# Mutating a minibinder against a Clostridium perfringens ArsR family transcriptional regulator

Target, the ArsR family regulator: MPKVICCESKDNILEIAIKDKYLSLKSLGLLFKLVNNENSITNRRKLKLETLDGDTSLASAFKELQKLGYLKVERNVIEQKGKIESFYKLGIFEI

Starting binder and first template: ENEEAIIFRFRRIRDPKNNRVTITLEYRVFRVNKKGEVVEEEESERQTFTAPPSQARSLIRSFIEEVLDEQGFDEESPLKIELELEEELEEQQ

All structures and binding effects described here are predicted by computation, not measured in a laboratory.

## 1. G72->Y

Binder G72 sits in a loop, where its backbone hydrogen-bonds to target R45. With G72->Y, modelled binding holds steady.

The tyrosine rests against target D55, but the bond to R45 disappears, and binder E70 loses its backbone bond to target R44 and its packing against Y88. Gain and loss plausibly cancel. The template stays.

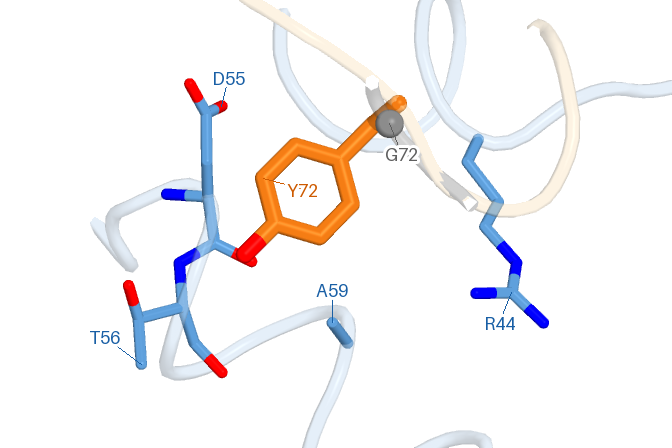
G72->Y, with the old binder overlaid on the new pose, shows the old residue in gray, the new in orange, and target R44, D55, T56 and A59 in blue. Dashes in these pictures mark polar contacts in a single prediction; a bond that most other predictions lack is treated as absent in the text.

## 2. S62->L

The mutation S62->L replaces a serine in binder helix 1 that lies against target K83 and hydrogen-bonds to the backbone of I84. The predicted outcome is a decline.

Leucine only grazes target G82, K83 and I84, and its side chain cannot hydrogen-bond. Binder S58 also loses its bond to target G82. This close approach to the target's backbone seems to suit a small polar residue, and the serine is kept.

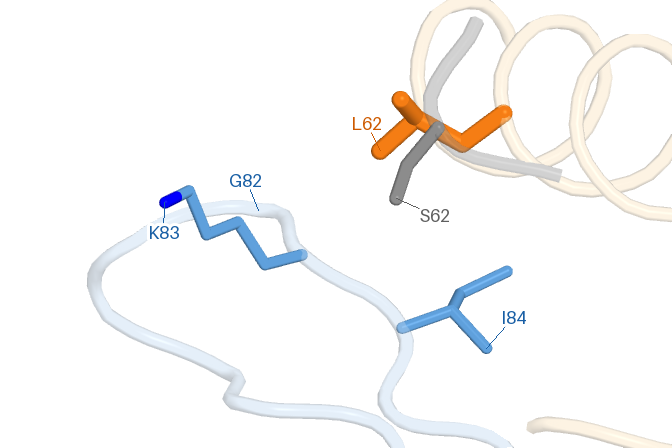
S62->L beside target G82, K83 and I84.

## 3. E42->D

Binder E42, on strand 3, makes only glancing contact with target T56 and A59. Carrying E42->D, the mutant is expected to bind much like the template.

The shorter acid forms a salt bridge with target K63. Such pairs often add little when water competes for both charges, which may be the case here. The mutation is not retained.

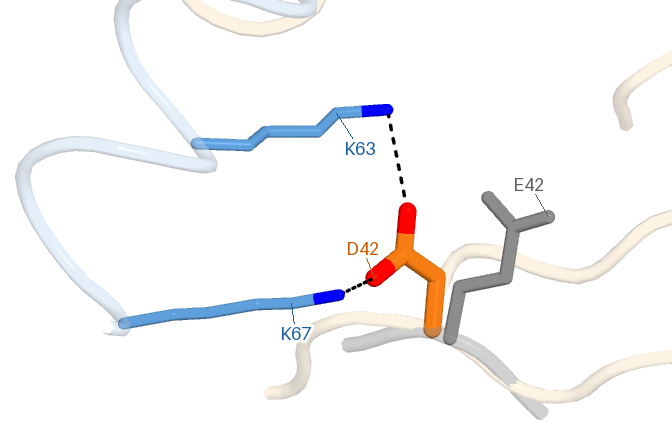
E42->D near target K63 and K67, with the old binder overlaid on the new pose.

## 4. F63->Y + E70->K

Both mutations fall in binder helix 1. F63 leans on target R75 and I84. Binder E70 touches target P2, hydrogen-bonds to and packs against Y88, pairs its backbone with that of R44, and forms a salt bridge with R75. The computed effect of F63->Y + E70->K is much weaker binding.

The mutant cannot be placed reliably on the target, so its contacts are unknown. The added hydroxyl, the reversed charge or both could be responsible. Neither is carried forward.

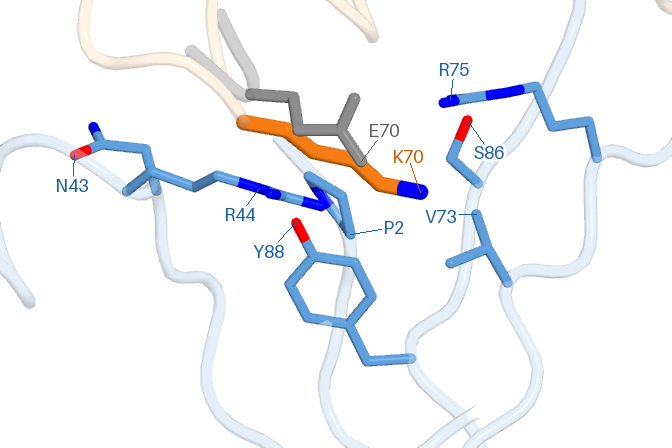
E70->K in the double mutant, overlaid on the earlier pose, near target P2, R44, R75 and Y88.

## 5. E70->K

This mutant changes only binder E70, the acid paired with target R75. With E70->K alone, predicted binding drops sharply.

Again no dependable bound structure emerges. Lysine probably brings repulsion from the target's arginines where glutamate offers attraction. This mutation is enough to produce a loss like the previous one, leaving the effect of F63->Y unknown. The template keeps E70.

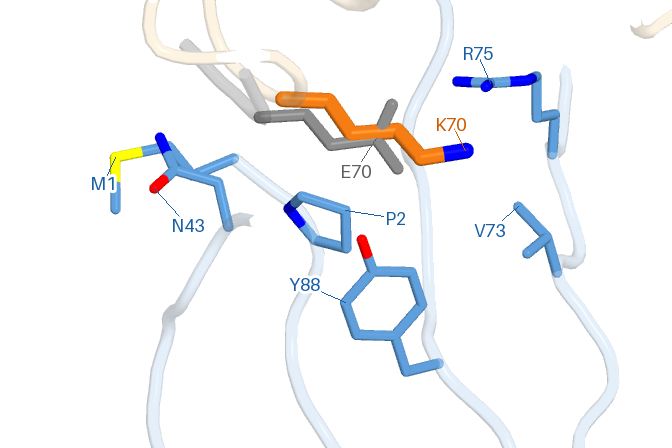
E70->K among target P2, N43, V73, R75 and Y88.

## 6. E43->F

On binder strand 3, E43->F removes an acid that forms a salt bridge with target R44. The modelled outcome is essentially no change.

Phenylalanine lies against target K63, Q66 and K67 instead, while binder E70 stops packing against target Y88. Contact between the ring and those long side chains may offset the losses. The template is unchanged.

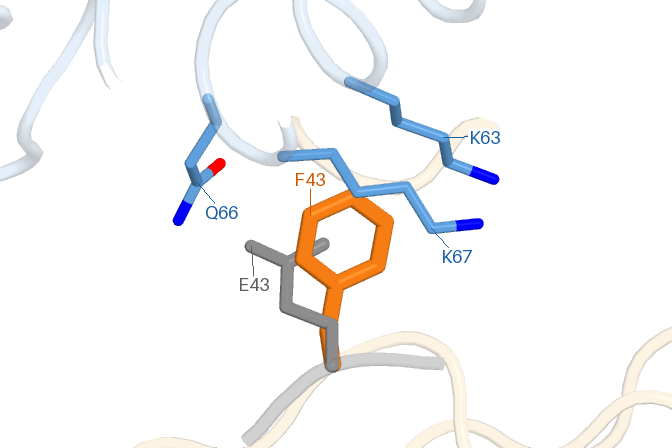
E43->F near target K63, Q66 and K67, with the old binder overlaid on the new pose.

## 7. E70->L

Here a hydrophobic residue replaces binder E70, whose carboxylate engages target R75 and Y88. Carrying E70->L, the mutant is predicted to be a weaker binder than the template.

Leucine keeps a backbone bond to target R44 and nestles against V73 and Y88, and binder D69 gains contacts with target N43 and R45. These apparently cannot replace the carboxylate's salt bridge and hydrogen bond. The mutant is set aside.

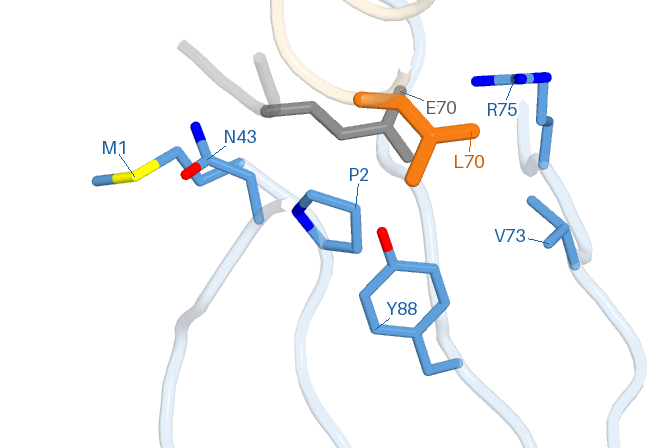
E70->L among target P2, N43, V73, R75 and Y88.

## 8. V67->Q

Binder V67, in helix 1, only brushes target R75. The expected effect of V67->Q is that binding gets far weaker.

No trustworthy pose results, and the valine's slight contact does not explain so large a loss. One possibility is that a longer, polar side chain disturbs how the helix packs within the binder. V67 stays.

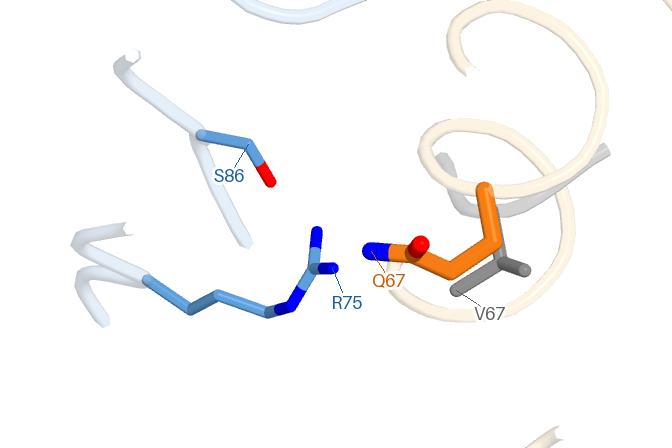
V67->Q near target R75 and S86, with the mutant overlaid on the earlier pose.

## 9. E4->R

Binder E4, on strand 1, sits close to another negative charge, target D55. With E4->R, modelled binding rises.

Arginine packs against target D55, and binder D69 gains hydrogen bonds to target N43 and the backbone of M1. Relief of repulsion between the acids is a plausible reason, even though the arginine has its own like-charged neighbor in target R44. This mutant becomes the template.

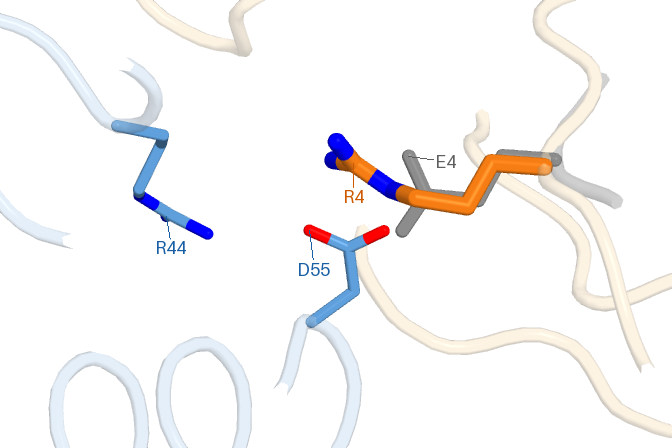
E4->R near target R44 and D55, with the old binder overlaid on the new pose.

## 10. E43->W + E70->S

The change E43->W + E70->S removes binder acids that both form salt bridges with target R44 in the new template. The first also touches target A59, and the second P2 and Y88. The computed outcome is a decline.

Tryptophan rests on target Q66. Serine touches target P2, hydrogen-bonds to R75, and makes backbone bonds to R44 and Y88. Losing the salt bridges to R44 probably hurts, although this mutant cannot separate the two mutations. Neither is adopted.

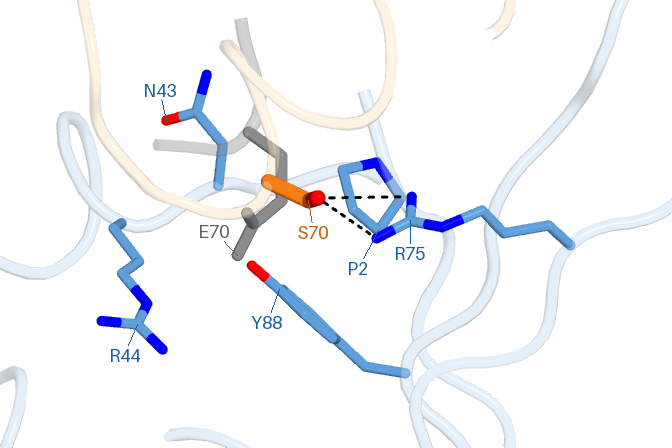
E70->S among target P2, N43, R44, R75 and Y88.

## 11. E66->S

Binder E66, in helix 1, hydrogen-bonds to target S86. Carrying E66->S, the mutant has about the same predicted affinity as the template.

Serine preserves that bond and adds one to target R75, while binder E45 and Q47 stop packing against that arginine. A negative charge therefore seems dispensable here. With no clear gain, the template keeps E66.

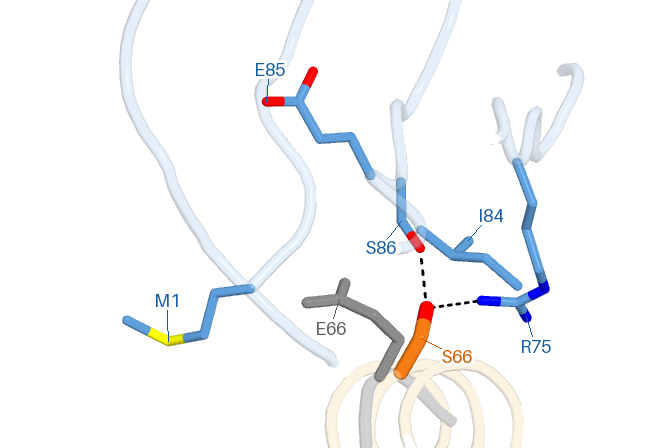
E66->S near target M1, R75, I84, E85 and S86.

## 12. R4->K + E66->R

Binder R4 lies against target D55, and binder E66 bonds to target S86. The modelled effect of R4->K + E66->R is much weaker binding.

The bound arrangement is too uncertain to read. R4->K conserves charge, whereas E66->R places a bulky cation near target R75, making it the likelier culprit, though neither is tested alone. Both are discarded.

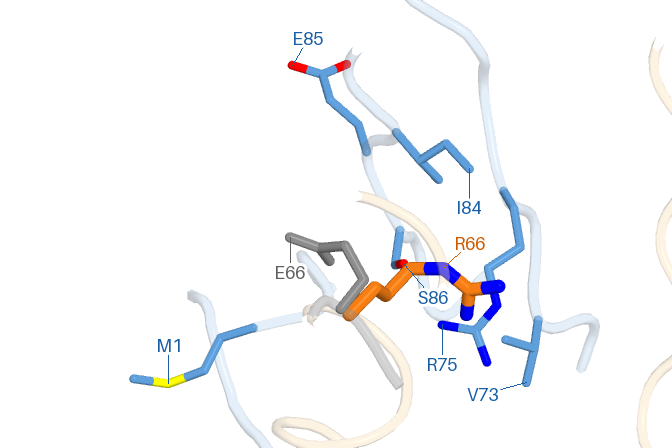
E66->R near target M1, R75, E85 and S86, with the mutant overlaid on the earlier pose.

## 13. D69->W

Binder D69, in helix 1, touches target M1 and hydrogen-bonds to its backbone and to N43. With D69->W, predicted binding stays about level.

Tryptophan still packs against target M1 and keeps a backbone bond to N43, but the side-chain hydrogen bonds are gone. Its broad ring may compensate for them. The template is unchanged.

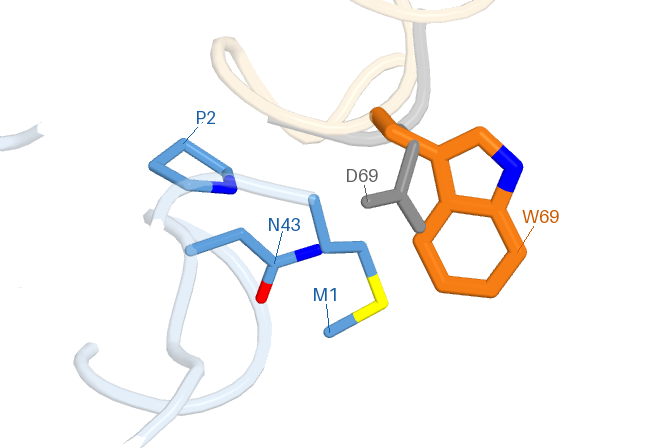
D69->W beside target M1, P2 and N43.

## 14. E66->D

The mutation E66->D shortens the binder acid that hydrogen-bonds to target S86. The expected outcome for binding is a decline.

Aspartate keeps that bond and adds one to the backbone of target M1, so the contacts do not explain the loss. Nor does length alone, since serine is tolerated. Aspartate's poor fit to helices may contribute. E66 remains.

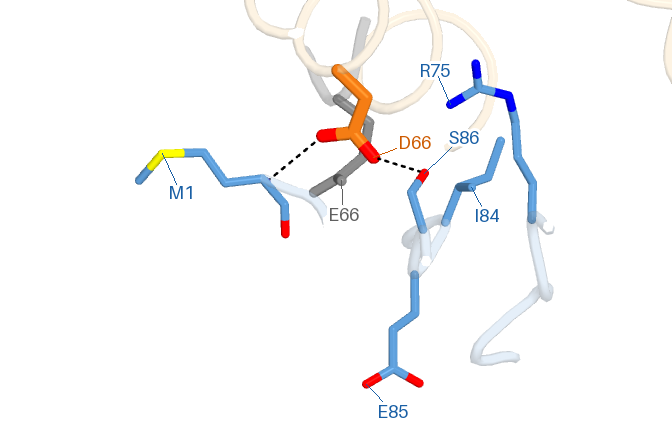
E66->D near target M1, R75, I84, E85 and S86.

## 15. E70->G

This mutation removes the side chain of binder E70, which contacts target P2, R44 and Y88. Carrying E70->G, the mutant is computed to bind more weakly than the template.

At this position only a backbone bond to target R44 survives, and glycine may also loosen the helix. Together with the other replacements, this suggests that the glutamate side chain itself matters. It is retained.

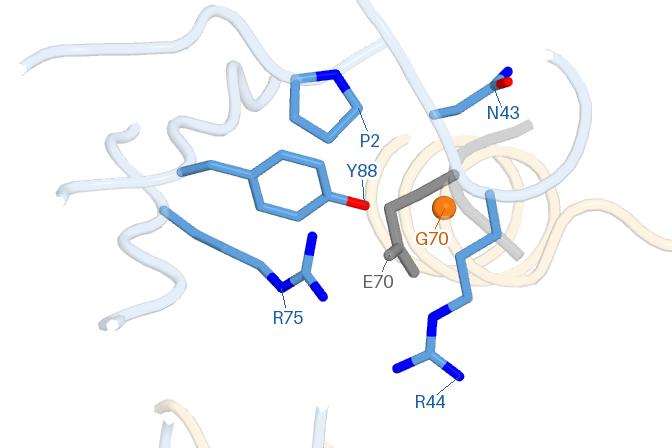
E70->G among target P2, N43, R44, R75 and Y88.

## 16. Q47->M + Q55->K

Binder Q47, on strand 3, rests against target R75, while binder Q55, in helix 1, hydrogen-bonds to the backbone of target E79. The predicted effect of Q47->M + Q55->K is stronger binding.

Methionine keeps the contact with target R75, and lysine bonds to the backbone of Q80. Binder E66 gains packing against target E85, while binder S58 loses its bond to target G82. Methionine may better suit the arginine's hydrocarbon stem, and lysine may benefit from the nearby charge of target E79, but neither can be credited alone. Both enter the template.

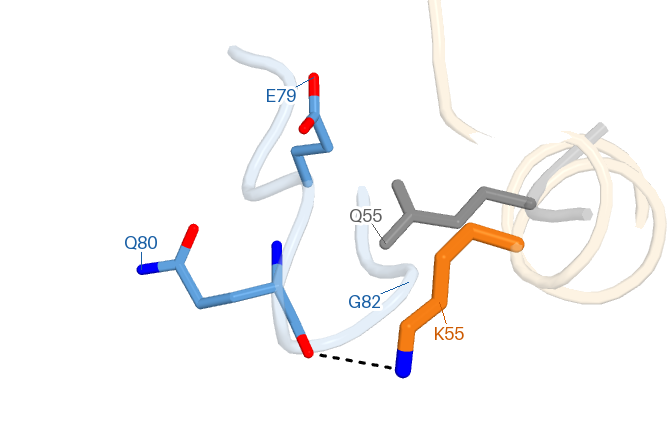
Q55->K beside target E79, Q80 and G82.

## The final design and what the target wants

The best design overall carries E4->R + Q47->M + Q55->K and is predicted to bind far better than the start, with a confidently modelled interface.

Final binder: ENERAIIFRFRRIRDPKNNRVTITLEYRVFRVNKKGEVVEEEESERMTFTAPPSKARSLIRSFIEEVLDEQGFDEESPLKIELELEEELEEQQ

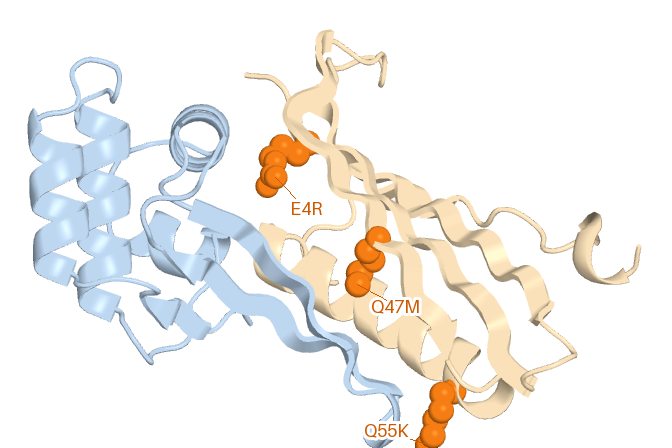
The final complex, with the target in pale blue, the binder in pale orange and the mutated side chains as orange spheres.

The predictions favor an interface built around binder helix 1. Position 70 has the best-supported preference: glutamate, which reaches target R44, R75 and Y88. Position 62 favors a small hydrogen-bonding serine over leucine against the backbone of target I84. Position 66 accepts glutamate or serine as a partner for target S86, while position 69 tolerates even tryptophan. Binder F49 and L59 supply hydrophobic contact with target V77 and I84, and binder E45 pairs with target R75, although these positions are untested.

Around this core, the predictions favor arginine over glutamate at binder position 4, near target D55, and methionine at binder position 47 together with lysine at 55. The new contacts tried at binder positions 42, 43 and 72 bring no net predicted gain.

They disfavor replacing binder E70, above all with lysine, as well as leucine at 62, aspartate and probably arginine at 66, and glutamine in place of the compact, hydrophobic V67.